Designing a nanobody against a Pedobacter cryoconitis isomerase

A glutamine on one of the target's loops stands out at this site, since the starting nanobody meets it with five different residues. Nearby lie a helical surface and a group of hydrophobic side chains. The target is an isomerase from Pedobacter cryoconitis, possibly just one domain of it. Nothing here is measured: the structures and outcomes all come from computational prediction.

Target sequence: MQTIEESITQYGKAWSTKGLENIKMALKNCWTPVSTYVDTQNDMITGIDDLAAHINELHEQTPGNKLQQLSKVDHHHNSGRFSWEFTGPDGKKIPGMDFLEFNDQNQITSIVGFFGPFTDL

Starting nanobody: QVQLQESGGGLVQAGGSLRLSCAVSGSGNYYKIMDWYRQAPGKQRELVASLGLYGKTNYADSVKGRFTITRDNAKNTVYLQMNSLKPEDTAVYYCHALIQPIFTREEPEDYWGQGTQVTVSS

Co-folded model of the target and the binder:
Amino acid sequence: MQTIEESITQYGKAWSTKGLENIKMALKNCWTPVSTYVDTQNDMITGIDDLAAHINELHEQTPGNKLQQLSKVDHHHNSGRFSWEFTGPDGKKIPGMDFLEFNDQNQITSIVGFFGPFTDL
Amino acid sequence: QVQLQESGGGLVQAGGSLRLSCAVSGSGNYYKIMDWYRQAPGKQRELVASLGLYGKTNYADSVKGRFTITRDNAKNTVYLQMNSLKPEDTAVYYCHALIQPIFTREEPEDYWGQGTQVTVSS
């Protein structure tokens, strides 16, 4: 049985994979037909096909981008979080954090993405 | 700063073809929509062709089947291939884009080019 850490690794691989069908195949290892993705810039995206289309569009518009996991997955009670960094084609680095939920089979059921560093008090 | 620059306009005989280009300056941009509009003298500006996310395209009925919008992301350039041109296609053609800085908190903004003249003679 895949761990949630392994599921997040497969999720990250999907964001690094080129080609719509290859992205769909990578997502099948960690995502479900009803899993949801939302972030600061995008309304909720449901299911494998629509998330794959979104990832593919990002790759098409930003050739040479990189998305790298920066932290381990901190998790408890089927919820988790981890940090990441996006490097655009211009070399600019943008940090972010994902909140996630996952089921008892360690499939990711939701991702909520936050862009940019935490704001200091 | 983001700027849109059209090129490829000119004079062409009816039945001919032109390809318009719209080069977008800057890097790190994410295009929510790329459009071509046109405006003939004395008329309102009208949408001609639209390219949205995920390859979704939309065309005005008057150009459907004759015009094709495409995008080259490596060159940050949008094209309008115009075939079987008619005198009623004569207008100033404007590039429009709705652009968002990727992975930021910033709102998307609209940008317009200065326009390029297309003249189709009988």
């Amino acid at each position: 049985m895949q761990t949630i850490e392994e599921s997040i690794t497969q999720y990250g691989k999907a964001w690094s994979t080129k080609g719509l069908e290859n992205i769909k195949m990578a997502l099948k290892n960690c995502w479900t037909p009803v899993s949801t993705y939302v972030d600061t810039q995008n309304d909720m995206i449901t299911g494998i096909d629509d998330l794959a289309a979104h990832i593919n569009e990002l790759h098409e518009q930003t050739p040479g981008n990189k998305l790298q996991q920066l932290s381990k997955v901190d998790h408890h009670h089927n919820s988790g979080r981890f940090s990441w960094e996006f490097t655009g084609p211009d070399g600019k680095k943008i940090p972010g954090m994902d909140f996630l939920e996952f089921n008892d089979q360690n499939q990711i059921t939701s991702i909520v993405g936050f862009f940019g560093p935490f704001t200091d008090l | 700063q983001v700027q849109l620059q059209e090129s490829g306009g000119g004079l062409v005989q009816a039945g001919g073809s032109l390809r318009l280009s719209c080069a977008v300056s800057g890097s790190g941009n994410y295009y929510k929509i790329m459009d071509w509009y046109r405006q003939a003298p004395g008329k309102q500006r009208e949408l001609v062709a639209s390219l949205g996310l995920y390859g979704k395209t939309n065309y005005a009925d008057s150009v459907k089947g004759r015009f094709t919008i495409t995008r080259d992301n490596a060159k940050n350039t949008v094209y309008l291939q115009m075939n079987s041109l008619k005198p009623e296609d004569t207008a100033v053609y404007y590039c429009h884009a709705l652009i968002q800085p990727i992975f930021t908190r910033e709102e998307p903004e609209d940008y317009w080019g200065q326009g390029t003249q297309v003249t189709v003679s009988s």

Numbering is sequential along each chain and follows no antibody scheme. The glutamine is target Q41, approached by the binder's CDR3 and by K32 in CDR1. The rest of the CDR1 contacts, with CDR2 and framework R71 and N73, lie along the target's helical stretch from A53 to Q61. Each trial mutates the binder and is compared with the parent sequence, the best design so far.

If Y54F is introduced in CDR2, the prediction is impaired binding. Phenylalanine still rests against target A53, H54 and E57 and keeps the backbone hydrogen bond to E57. It lacks the hydroxyl, however, and the lost hydrogen bond to target H54 is the likely cost.

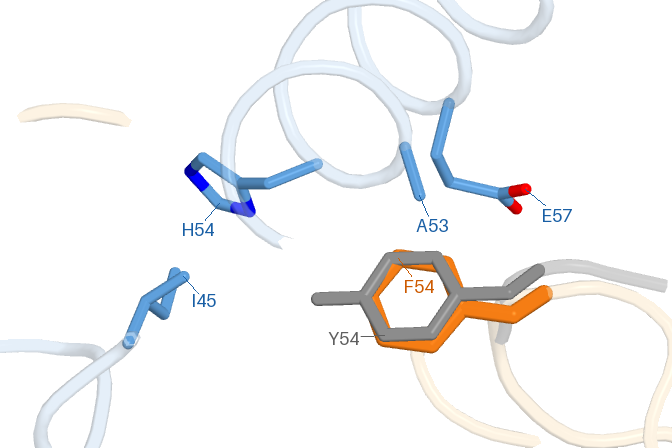
Y54F near target I45, A53, H54 and E57, with the old side chain gray, the new one orange and target residues blue. These views use one predicted model apiece and draw its polar contacts as dashes; the text follows the consensus of the predictions, so the two can differ.

The binder with I102N in CDR3 is predicted to be far weaker than the parent sequence. Isoleucine lies against target L58 and F86, while the variant cannot be placed reliably. A polar amide is presumably a poor partner for these hydrophobic residues.

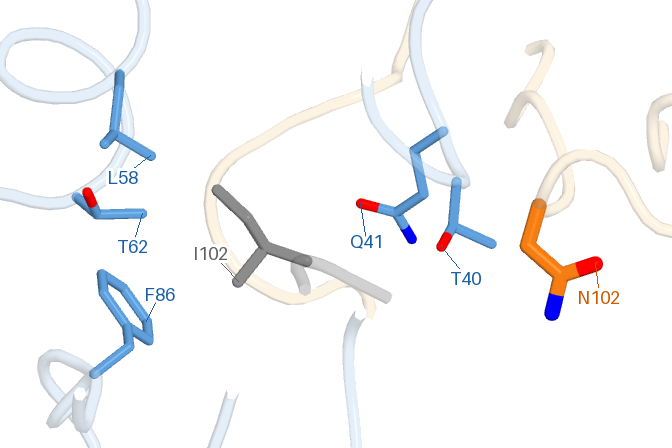
I102N, overlaid on the parent pose, near target Q41, L58, T62 and F86.

After F103M in CDR3, the modelled interface is plausibly more stable. Methionine keeps the backbone hydrogen bond to target Q41 and the contacts with W84, F86, I94 and F115, giving up L58. Binder I102 now also reaches target T62, and binder R105 reaches T40. A flexible hydrophobic chain may let the loop settle better than a rigid ring does. This variant becomes the parent sequence.

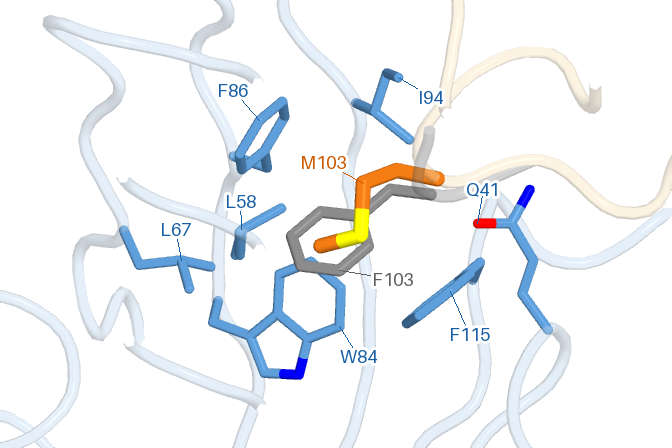
F103M among target L58, W84, F86, I94 and F115.

Predicted binding strength for the Y30N variant, in CDR1, is far lower. Tyrosine spreads across target E57, L58 and Q61, whereas asparagine only grazes Q41 and Q61. Binder L53 and Y54 also lose interactions with E57, suggesting that the ring helps seat CDR2.

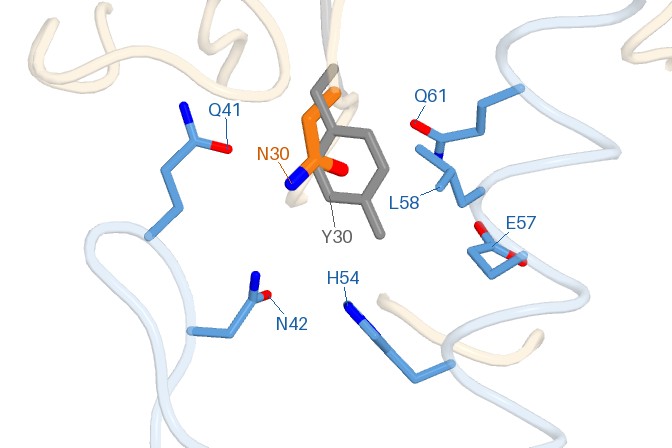
Y30N beside target Q41, E57, L58 and Q61.

With Y54P, the computed verdict is impairment. Proline retains only the contact with target A53, and binder Y30 slips off L58. Having neither a hydroxyl nor a backbone NH to donate, proline loses the hydrogen bonds to target H54 and E57.

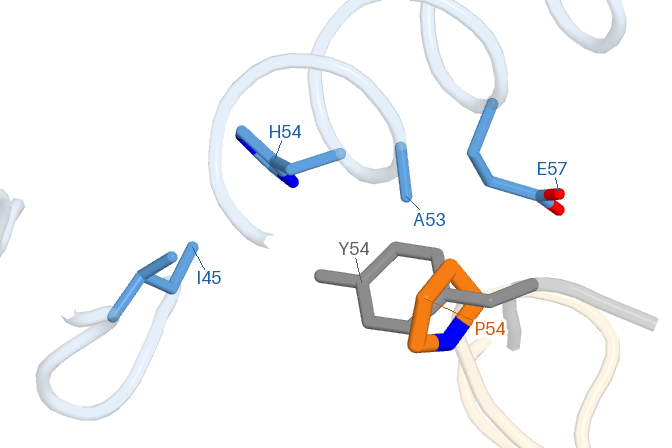
Y54P beside target A53, H54 and E57.

A binder carrying K32G is expected to be much weaker. Lysine donates a hydrogen bond to the backbone of target Q41, and with glycine no dependable pose emerges. Losing that link, and perhaps loosening CDR1, could explain this.

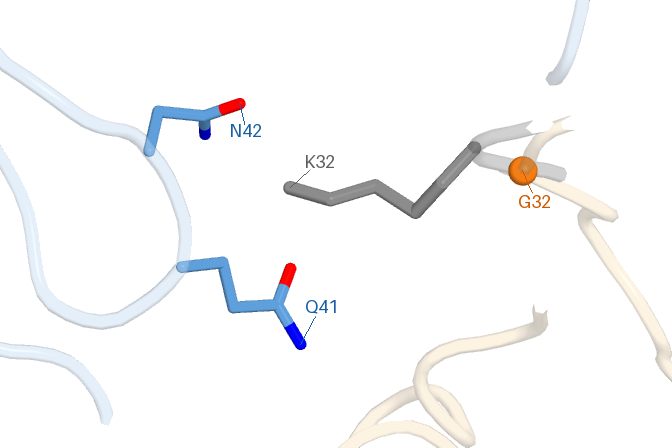
K32G, overlaid on the parent pose, near target Q41 and N42.

The next trial combines Y30F, Y31I, L53P and Q100S, across all three CDRs, and the modelled interface is plausibly less stable. F30 preserves tyrosine's contacts. I31 keeps the backbone hydrogen bond to target Q61 but not the packing, P53 hardly reaches E57, and S100 trades packing for a hydrogen bond to Q41. Binder Y54 shifts toward target I45, losing its bond to H54 and its packing with E57, while the framework hydrogen bonds rearrange. No single mutation can be blamed.

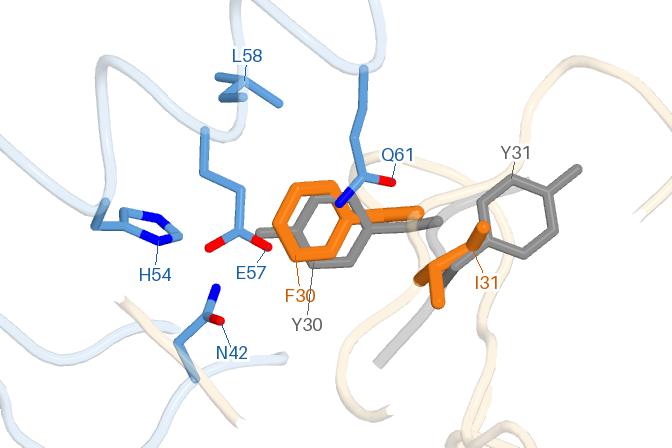
Y30F and Y31I near target E57, L58 and Q61.

For K32R, predicted binding strength is higher than for the parent sequence. Arginine keeps the hydrogen bond to the target Q41 backbone and adds one to N42, although binder Y30 loses touch with L58. The guanidinium group, with its several donors, seems well suited to this polar loop. The mutation is carried forward.

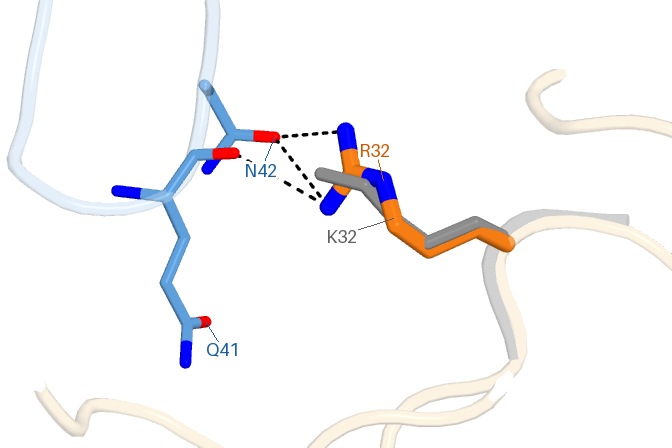
K32R beside target Q41 and N42.

If N29L in CDR1 and L98K, T104S and E107P in CDR3 are introduced together, binding is predicted to improve. Position 29 only skims target Q61 before and after, and positions 98 and 107 have no lasting target contact. S104 retains the backbone hydrogen bond to Q41 but drops threonine's additional one. Binder M103 regains target L58, and binder R105 gains a bond to the F115 backbone. An effect on loop shape is possible, but the credit cannot be divided. All four enter the parent sequence.

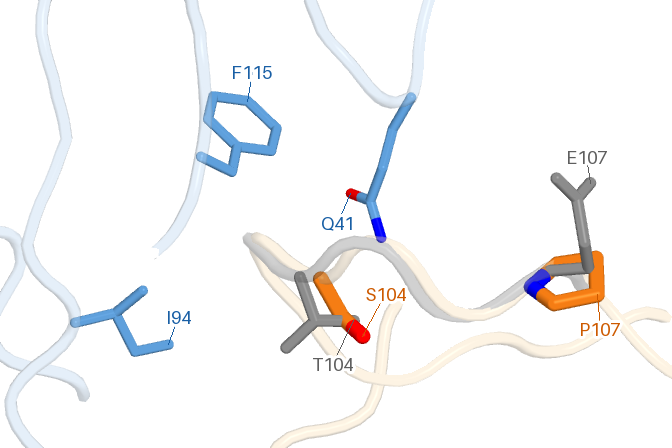
T104S and E107P with target Q41, I94 and F115.

The Y30H binder is predicted to be weaker. By now tyrosine again covers target E57, L58 and Q61, and histidine replaces all this with a hydrogen bond to Q61. The smaller, more polar ring apparently cannot make up for the lost packing.

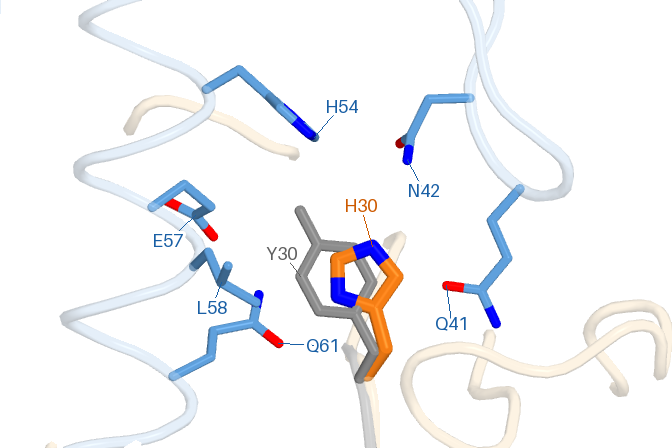
Y30H beside target E57, L58 and Q61.

After Y54M, the interface is plausibly less stable in the model. Methionine keeps the contact with target A53 and the backbone bond to E57, but loses the packing against H54 and E57. Like phenylalanine and proline, it also forfeits the hydrogen bond to target H54.

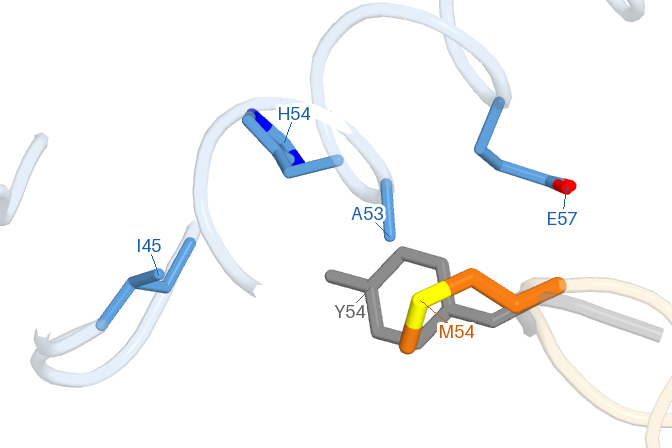
Y54M beside target A53, H54 and E57.

With G28L and Y30I in CDR1 and R105Q and E106D in CDR3, predicted binding strength falls sharply. The variant has no trustworthy pose. G28 and E106 are marginal contacts in the parent sequence, whereas Y30 covers the helix and R105 touches target T40 and G116 and bonds to the backbone of F115 and P117. Those two replacements are the natural suspects, though neither is isolated.

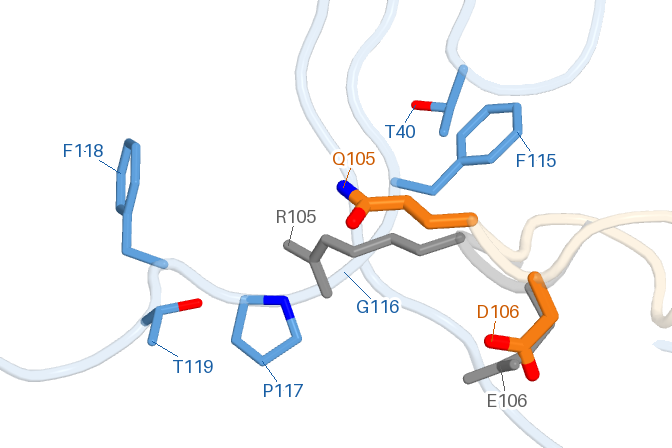
R105Q and E106D near target T40, F115, G116 and P117.

If S104G is introduced, the prediction is essentially no change. The hydrogen bond to target Q41 comes from the binder's backbone, so glycine makes it too. The parent sequence keeps serine.

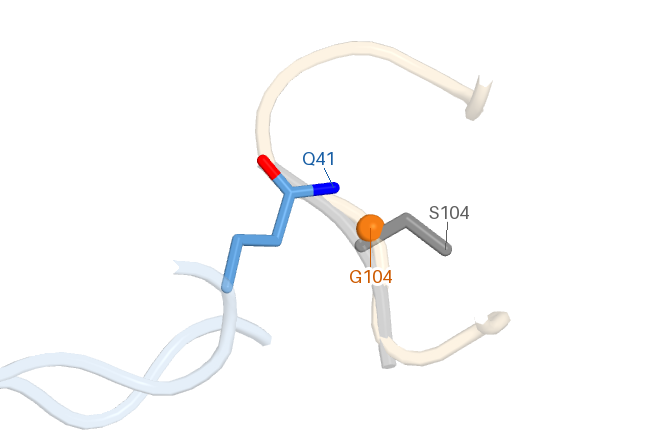
S104G beside target Q41.

The binder with R32L is expected to be far weaker. Arginine, at this stage bonded to target N42, gives way to a side chain with no donor, and the pose becomes uncertain. As with glycine, the missing polar link is a likely cause.

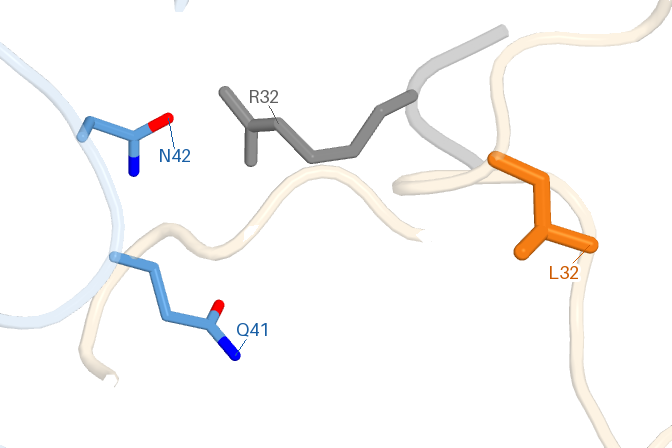
R32L, overlaid on the parent pose, near target Q41 and N42.

After E106K, the modelled interface is plausibly as stable as before. Both side chains merely brush target Q41, which probably explains why reversing the charge matters so little. Glutamate stays.

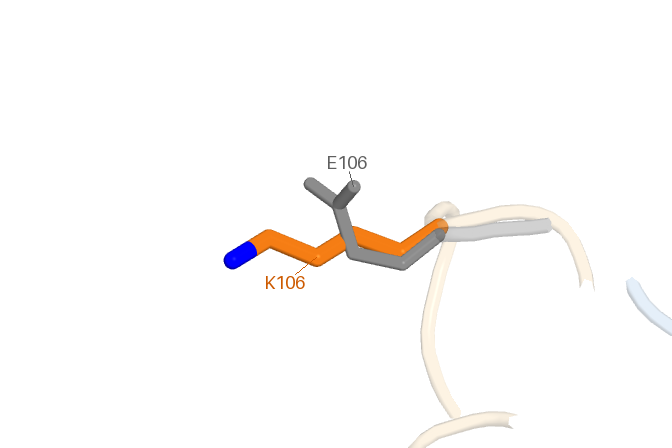
E106K, with no target residue close enough to be drawn.

When Y30N is tried on the current parent sequence, predicted binding strength is far lower. Asparagine now forms a hydrogen bond to target Q41, but the packing along the helix is gone, as is the salt bridge from binder R71 to target E57. Again, a polar contact seems not to replace the large ring.

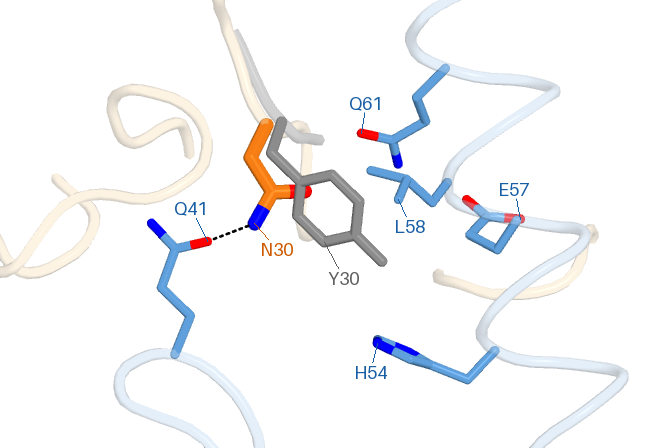
Y30N near target Q41, E57, L58 and Q61.

If Y31F, R32H, S104T and R105Y are introduced together, the computed verdict is severe impairment. F31 keeps tyrosine's interactions with target Q61. H32 loses the bond to N42, T104 loses the backbone bond to Q41, and Y105 retains only the contact with T40. Binder Q100 gains a hydrogen bond to Q41. Removing both arginines plausibly matters, but the effects cannot be separated.

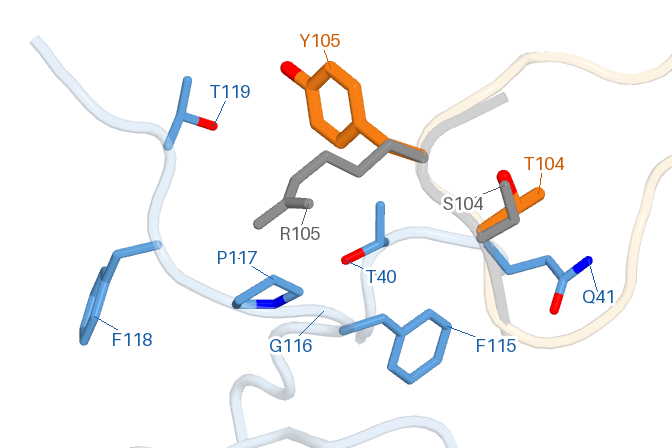
R105Y and S104T near target T40, Q41, F115 and P117.

The best design overall carries N29L, K32R, L98K, F103M, T104S and E107P. It is predicted to bind far better than the starting nanobody, with a confidently modelled interface.

Final nanobody: QVQLQESGGGLVQAGGSLRLSCAVSGSGLYYRIMDWYRQAPGKQRELVASLGLYGKTNYADSVKGRFTITRDNAKNTVYLQMNSLKPEDTAVYYCHAKIQPIMSREPPEDYWGQGTQVTVSS

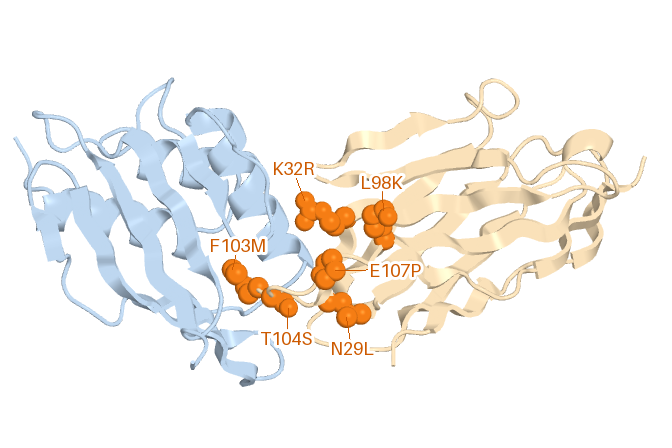
The final complex, with the target pale blue, the binder pale orange and side chains that differ from the start as orange spheres.

Along the target's helix, the predictions favor a large aromatic ring at binder position 30, covering E57, L58 and Q61, and tyrosine at 54, bonded to target H54. Against the hydrophobic group of L58, F86, I94 and F115, they favor isoleucine at 102 and methionine over phenylalanine at 103. At the Q41 and N42 loop, they favor a long, positively charged donor at 32, arginine above lysine, alongside backbone hydrogen bonds from CDR3. Arginine at 105 looks worth keeping, although it is only changed together with other residues. Position 104 tolerates glycine, and 106 tolerates a charge reversal. The changes to avoid, by these predictions, are smaller polar residues at 30, asparagine at 102, glycine or leucine at 32, and loss of the tyrosine hydroxyl at 54.